User: Which surface of the target does this minibinder cover? The target is an ATP-binding cassette domain-containing protein from Paenibacillus.

Target: MIRLHRVSRSYEGQIRLQADDLLLSTGLTLLVGRNGSGKSTLLRLLATADFPDAGEISYREGSPREQLPLIRSRIGYVPSDVELHEDMTPLRLLKYMCLLKGADPVQADRLLGEFELLDVNRKRIGTLSQGMQQRLAICQALLGSPRYLLLDEPLNYLDSFQRKAVTRILYRHARSCVIVVAAHELSEWNEADQLLWLDEGRPAFYGTPQLWRQTTLRVWQGILPADARTSWKEAYVMVKKPIGNNDLQWRVFGRDCPGPGFEEVGTTIEDAYFIRSRRLE

Starting binder: MKLKLSKKAKELFKKLDKIAKESDLDDEAVQKEVKELKKKLEKEAEKSGFVLFEGDAVIEGKVLFVGLALFPPKNKDGTYGENAKPVLSSKR

The predicted pose of the binder on its target:
């Protein structure tokens, strides 16, 4: 677990994070919020890559003031802008990191295989695509079986198949690891154990995805002709997309059914984010 | 006030960097040497007030994934300023 108590952090007089009492437990916590809401600041603080101006962050191993090397040895961290050693190969980088961390070097081959990087494991890292470098950064963070895994937008540059493969791996590790994932595309994270919403540097929600999805507005989906009248009271349009035959698919939030042709569908994490962040209720 | 990294710490860092780039990492003697050099570097860095990072390194607003780096401590005013950047890096 990671515990924050009265933590604050400001840059140039602007508050970037203020968290009074927060407990991050084993499992995957999805960290959501707008750019500039404090997500990266929180991750840097949790990773001990930055330190709070006030308050305390404690780990199972104790306080960073007394146990910094031990705590850091239990952390895997992938920041939003990853710069790897471009002159090394993936295999050489991971083996070297195993030596530094005291981890079994077999982990290097295993992780490269799991992240589908074996066929480039001897190529210069600088020649790899951004998506390959992103996956290699996650491999590096997983070395040594970390207790805490802190990932800032880990699915960037990945295609849909790769995103599903990576999330599956992360969910498996969440059974024994405290994982915090900052993400703006929420549809890949439906199996998260907790959700933390940061709004202007402050926790606005912390709880289960089931509780997060409990909104007063319901979600309605329907297909209407493009020329259909679409003036509905107390309803909010999220999606309107062409689907051929001059028809439009609508996704609408409202207490009641907007009209014929609509059916209620389940509220997703992304639906609830739209409703909550725009103050629709 | 500038923090100066000792000559011994610079030599240890360069040895580790050379091993990372050139040596047979599967050789048990090399592995033992890396562990010993890392311990010596940690002690020398601590004497000079530097912090040794392994692999993951983050400086304010920018993240560096370097194999091994030394970062000066915070300035007295709590900022990282010039000290936020690595003094020695294995990136290259």
């Amino acid at each position: 677990m990671i515990r924050l108590h009265r933590v604050s952090r400001s840059y140039e007089g602007q508050i970037r994070l203020q968290a009074d009492d927060l407990l991050l437990s084993t499992g995957l916590t999805l960290l959501v919020g707008r750019n500039g809401s404090g997500k990266s600041t929180l991750l840097r603080l949790l990773a001990t890559a930055d330190f709070p101006d006030a308050g305390e962050i404690s780990y199972r191993e104790g306080s960073p003031r007394e146990q910094l090397p031990l705590i850091r040895s239990r952390i895997g961290y992938v920041p939003s802008d990853v710069e790897l050693h471009e002159d090394m190969t993936p295999l050489r980088l991971l083996k070297y990191m195993c030596l530094l961390k005291g981890a079994d070097p077999v982990q290097a081959d295993r992780l490269l295989g799991e992240f589908e990087l074996l066929d480039v494991n001897r190529k210069r890292i600088g020649t790899l695509s951004q998506g390959m470098q992103q996956r290699l950064a996650i491999c590096q963070a997983l070395l040594g079986s970390p207790r805490y895994l802190l990932l800032d937008e880990p699915l960037n540059y990945l295609d849909s198949f790769q995103r599903k493969a990576v999330t599956r791996i992360l969910y498996r590790h969440a059974r024994s690891c405290v994982i915090v994932v900052a993400a703006h595309e929420l549809s890949e994270w439906n199996e998260a154990d907790q959700l933390l919403w940061l709004d202007e540097g402050r926790p606005a929600f912390y709880g289960t995805p089931q509780l997060w999805r409990q909104t007063t507005l319901r979600v309605w989906q329907g297909i209407l002709p493009a020329d259909a009248r679409t003036s509905w009271k107390e309803a909010y349009v999220m999606v309107k997309k062409p689907i051929g035959n001059n028809d439009l698919q609508w996704r609408v939030f409202g207490r009641d059914c907007p009209g014929p042709g609509f059916e209620e569908v389940g509220t997703t994490i992304e639906d609830a984010y739209f409703i909550r962040s725009r103050r629709l209720e | 006030m500038k923090l100066k990294l000792s000559k011994k710490a610079k030599e240890l860092f360069k040895k580790l960097d050379k091993i990372a780039k050139e040596s047979d990492l599967d050789d048990e003697a090399v592995q033992k040497e890396v562990k010993e050099l890392k311990k010596k570097l940690e002690k020398e860095a601590e004497k000079s007030g530097f912090v040794l990072f392994e692999g993951d390194a983050v400086i304010e607003g920018k993240v560096l994934f370097v194999g091994l780096a030394l970062f000066p401590p915070k300035n007295k005013d709590g900022t990282y300023g010039e000290n936020a950047k690595p003094v020695l890096s294995s990136k290259r």

Model: It covers a patch of helices, loops and a little strand, where charged side chains mix with hydrophobic ones. Every structure and binding effect here is inferred by computation, not measured.

User: What does the swap K91R do?

Model: Predicted binding is unchanged. This binder loop position stays positive, and neither version has a reliable placement on the target. The start remains the reference, meaning the best design so far.

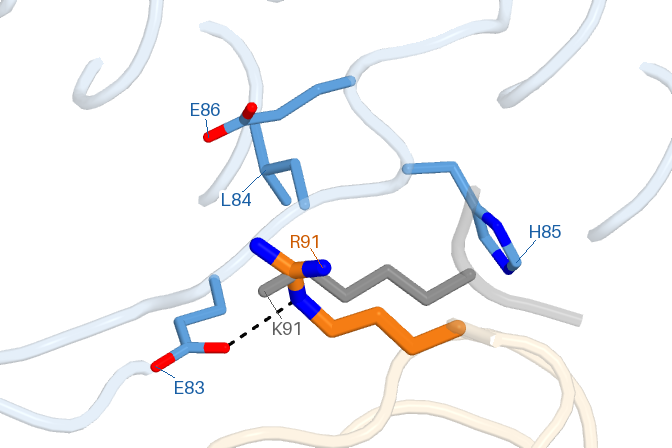
K91R with target Glu83, Leu84, His85 and Glu86, showing the old side chain gray, the new one orange and target residues blue. These views use one predicted model apiece and draw its polar contacts as dashes; the text counts only contacts that most of the models share.

User: And F53R/E60K?

Model: This mutant comes out about level in the prediction, so neither swap stays. Binder Arg53, on the first strand, lies against the similarly charged target Arg72, while binder loop residue Lys60 only grazes target Arg44. Neither pairing offers charge attraction.

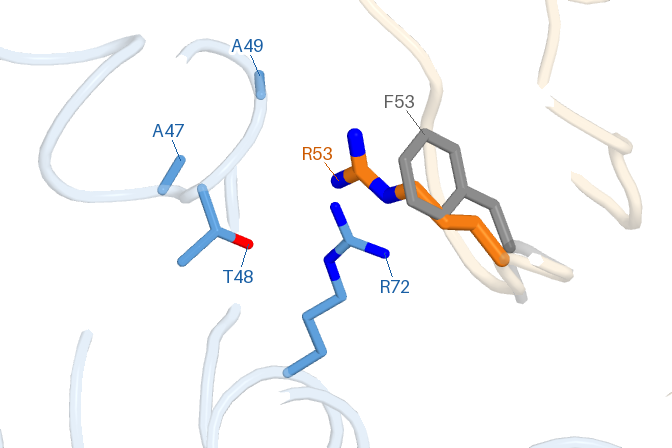
F53R with target Ala47, Thr48, Ala49 and Arg72.

User: What about D56F?

Model: Predicted binding is improved, making this the reference. With aspartate on its second strand, the binder had no dependable placement; now its Phe56 rests against target Ala47, Ala49 and Tyr77. A ring probably suits these methyl and aromatic groups better than a charge does.

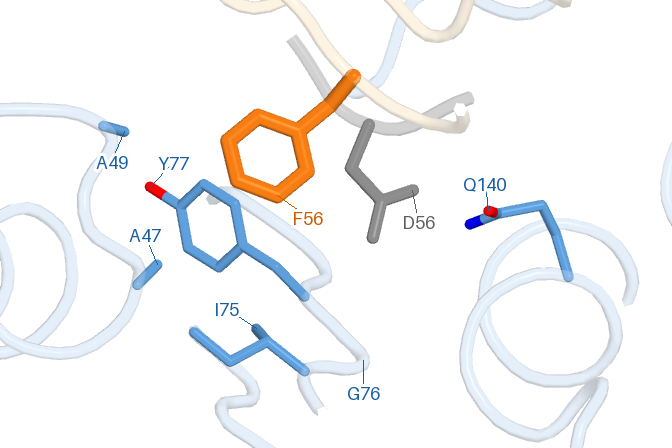
D56F with target Ala47, Ala49 and Tyr77.

User: How does I19S/K21I/L68E fare?

Model: It is expected to be a much weaker binder. In the reference, first-helix residues Ile19 and Lys21 skim target Arg92, Lys21 also skims target His85, and binder loop residue Leu68 meets target Leu100. The mutant cannot be placed reliably. A charge beside that target leucine may be costly, but no swap is isolated.

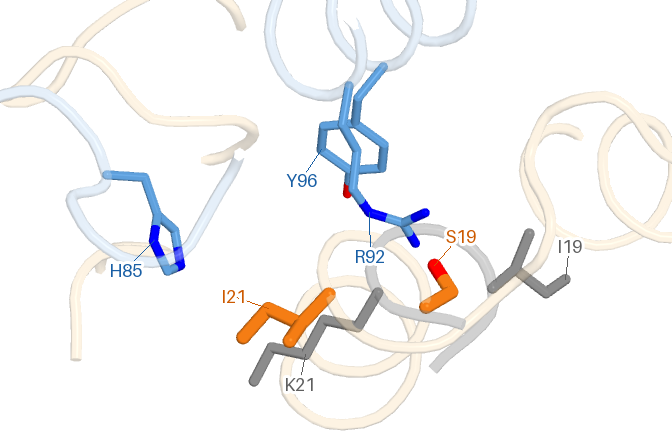
K21I and I19S with target His85, Arg92 and Tyr96.

User: And L68F alone?

Model: Predicted binding is reduced. The ring keeps the leucine's contact with target Leu100 and adds target Tyr96, but binder Phe56 loses target Ala47. The extra bulk may disturb the fit elsewhere.

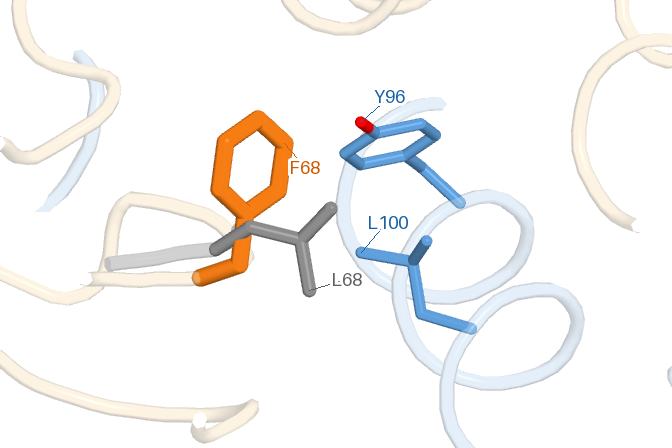
L68F with target Tyr96 and Leu100.

User: What happens with K21L?

Model: The prediction is essentially a tie, and the reference stands. Glancing contacts with target His85 and Arg92 give way to a hydrophobic one with target Met88. Binder Phe56 again loses target Ala47, so that loss alone hardly explains the previous result.

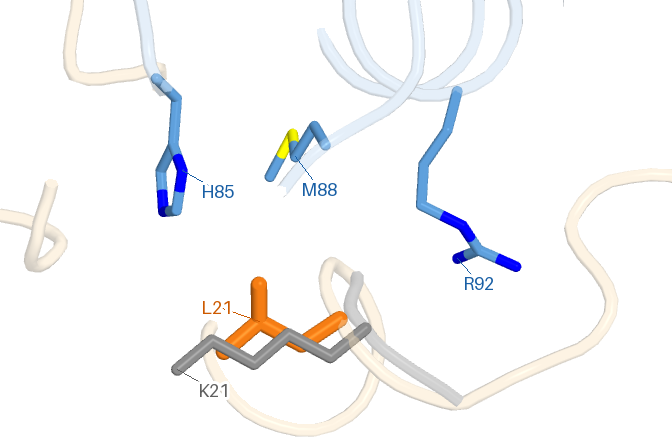
K21L with target His85, Met88 and Arg92.

User: What about G55M?

Model: It comes out behind in the prediction. The binder's loop glycine just reaches target Met97, whereas the mutant has no trustworthy placement. There may be too little room, or the loop may need glycine's flexibility.

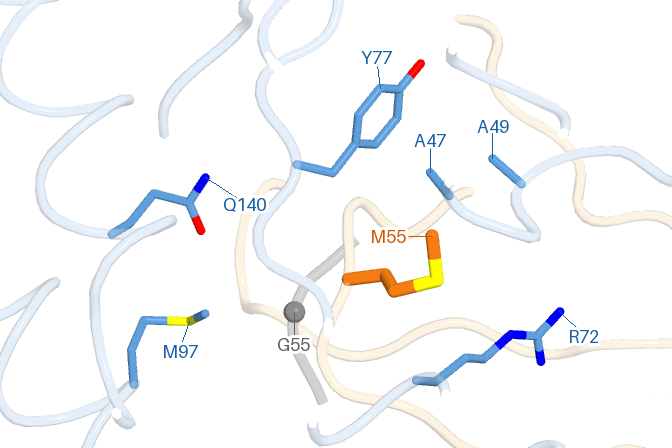
G55M with target Arg72, Tyr77, Met97 and Gln140.

User: And L68Y/F71D?

Model: This is expected to be a weaker binder. The reference sets its Leu68 against target Leu100 and its fourth-strand Phe71 against target Arg72. The mutant has no clear binding arrangement, and either swap could be responsible.

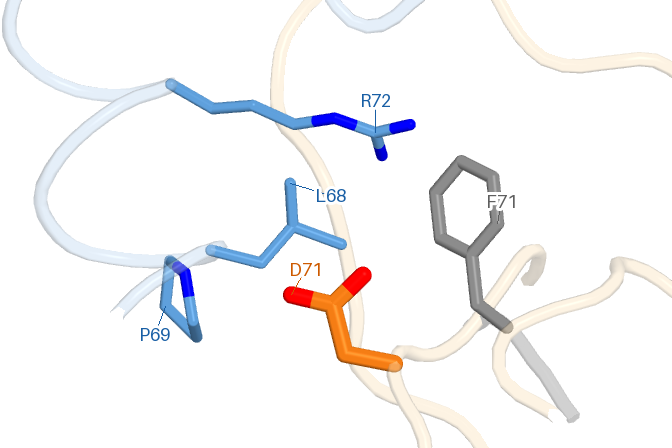
F71D, overlaid on the earlier design's pose, with target Leu68, Pro69 and Arg72.

User: What does A20L/Y80V do?

Model: Predicted binding is greatly improved, and this becomes the reference. Like the alanine, binder Leu20 on the first helix has a backbone hydrogen bond to target Arg92 and touches target Tyr96, but it also reaches target Leu99 and Leu100, plausibly burying more hydrophobic surface. Binder loop position 80 moves from target Leu68 and Pro69 to target Phe51.

The whole binder shifts, too. Among other changes, its Lys21 and Glu54 gain backbone hydrogen bonds to target Arg92 and Arg72 respectively, while its Phe56 leaves target Ala47 and Ala49.

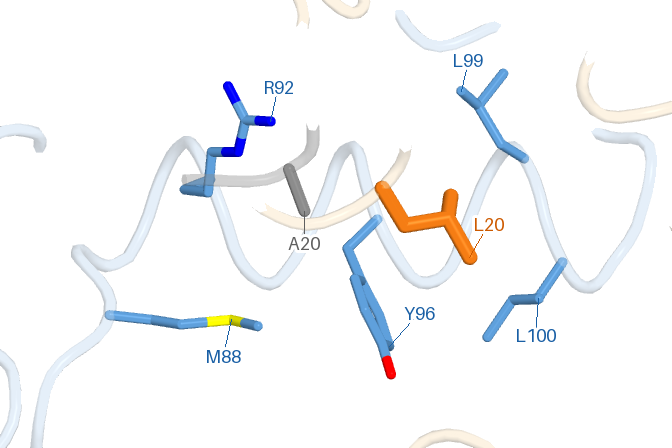
A20L with target Arg92, Tyr96, Leu99 and Leu100.

User: What if V80Y restores the tyrosine?

Model: Predicted binding is unchanged, so Val80 stays. Either side chain leans on target Phe51. Since this mutant retains Leu20, it points to A20L as the source of the preceding gain.

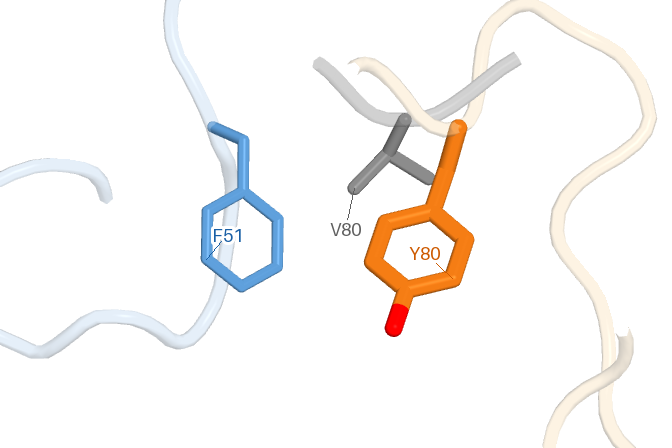
V80Y with target Phe51.

User: How about F53Q/F65V?

Model: It falls far behind in the prediction. Binder Phe53 lay against target Phe51 and Arg72; glutamine keeps only the arginine, adding a hydrogen bond to it. On the third strand, binder Phe65 covered target Leu84, His85, Leu93 and Met97, whereas valine reaches target Leu84 and Gln140. Losing aromatic bulk probably hurts, though the swaps cannot be separated.

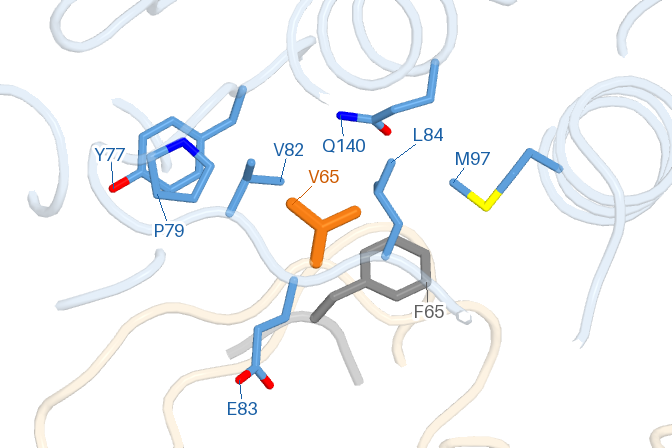
F65V with target Leu84, Met97 and Gln140.

User: And K21R/G67L/E82L?

Model: This mutant is expected to be a stronger binder, and all three swaps enter the reference. Binder Arg21 keeps the backbone hydrogen bond to target Arg92 and adds contact with target Tyr96. Where the binder's loop glycine only brushed the surface, Leu67 nestles against target His85, Met88 and Tyr96. Binder loop position 82 goes from no lasting contact to grazing target Arg9, and binder Asp17 gains a hydrogen bond to target Tyr96. Enclosing that tyrosine may help, but no single swap can be credited.

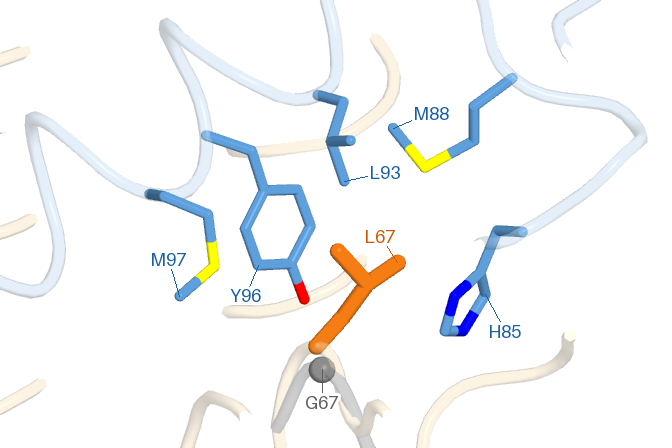
G67L with target His85, Met88 and Tyr96.

User: What does F53L do?

Model: Predicted binding is sharply reduced. The phenylalanine spans target Leu68 and Arg72, while leucine touches only the arginine. The binder shifts, and its Arg21 loses target Tyr96. The broad, flat ring seems to hold the binder in position.

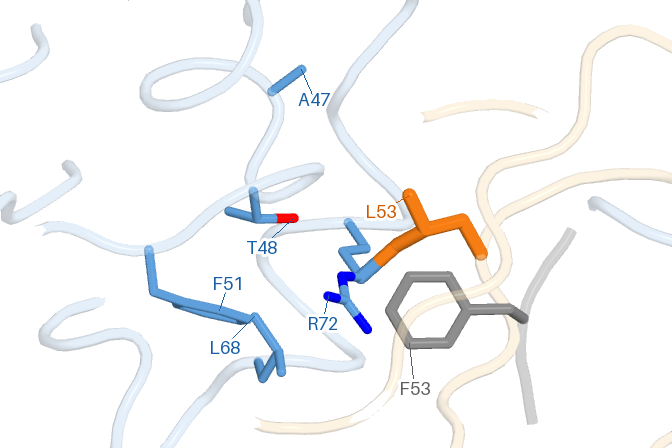
F53L with target Phe51, Leu68 and Arg72.

User: What about V58I/F65S?

Model: A far weaker binder is expected. In the reference, second-strand Val58 touches target Ala49 and Asp50, with a backbone-to-backbone hydrogen bond to the alanine, and binder Phe65 sits among target Leu84, Leu93, Met97 and Gln140. The mutant has no credible placement. Small, polar serine would suit that mostly hydrophobic patch poorly, though V58I may contribute.

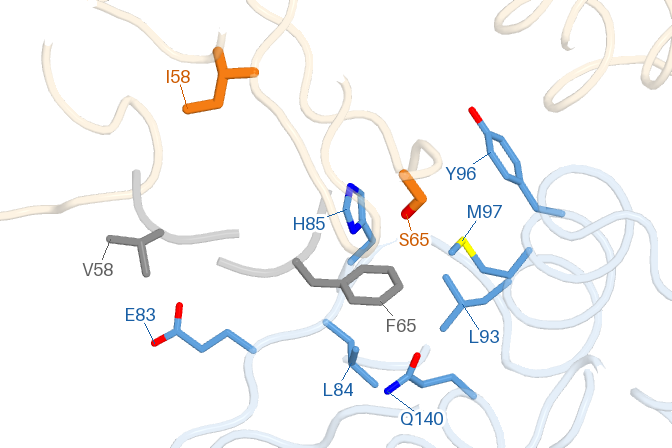
F65S and V58I, overlaid on the earlier design's pose, with target Leu84, Leu93, Met97 and Gln140.

User: And E46A/V80Y?

Model: Predicted binding holds steady, and neither swap is kept. Binder position 46, on the second helix, makes no persistent target contact in either form, and tyrosine again meets target Phe51 as valine does.

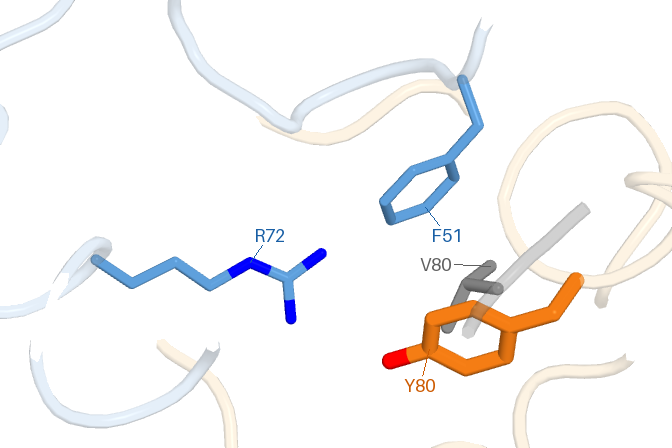
V80Y with target Phe51 and Arg72.

User: How does L25F/D77W/V80F fare?

Model: It comes out far behind in the prediction. In the binder's loops, Phe25 keeps the leucine's contacts with target Arg92, Lys95 and Leu99 and adds target Tyr96. Binder Trp77 lies against target Pro52, Pro64 and Arg65, where aspartate only skimmed the arginine, and binder position 80 stays on target Phe51.

However, binder Leu20 loses target Leu99 and Leu100, and binder Asp17 loses its hydrogen bond to target Tyr96. The ring at position 25 may crowd these neighbours, but its effect is not isolated.

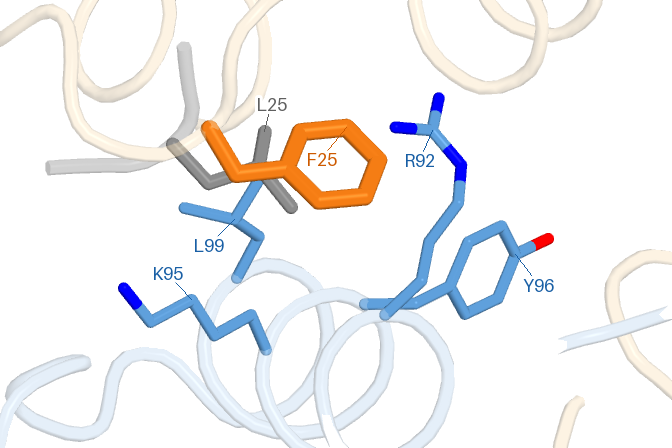
L25F with target Arg92, Lys95, Tyr96 and Leu99.

User: Which design is best overall?

Model: The one carrying A20L/K21R/D56F/G67L/Y80V/E82L. Its predicted binding is greatly improved over the start, and its interface is modelled with confidence.

Final binder: MKLKLSKKAKELFKKLDKILRESDLDDEAVQKEVKELKKKLEKEAEKSGFVLFEGFAVIEGKVLFVLLALFPPKNKDGTVGLNAKPVLSSKR

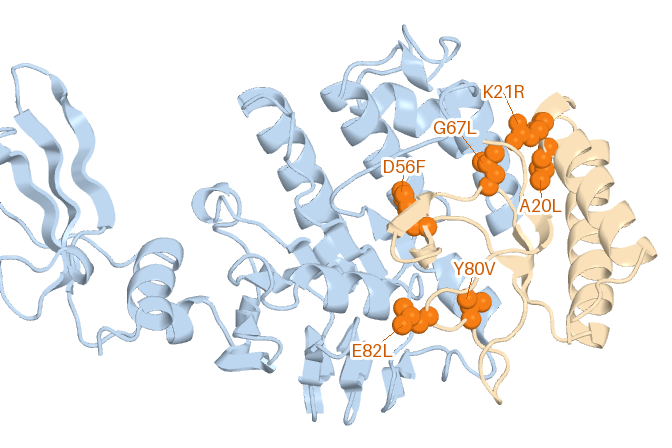
The final complex, with the target pale blue, the binder pale orange and side chains that differ from the start as orange spheres.

User: So what does this target want from a binder?

Model: The predictions favor well-fitted hydrophobic side chains. The clearest cases are binder Leu20 against target Tyr96, Leu99 and Leu100, binder Phe56 against target Tyr77 and Pro79, and binder Phe53 across target Leu68 and Arg72. Combined swaps also suggest a large hydrophobic residue at binder position 65, facing target Leu84, Leu93 and Met97, and binder Leu67 and Arg21 around target Tyr96.

On the binder, position 80 accepts valine or tyrosine. The predictions favor keeping Gly55 and Leu68, and argue against shrinking Phe53 or, less certainly, Phe65. They also caution against adding bulky rings whose new contacts come at the expense of those made by binder Leu20.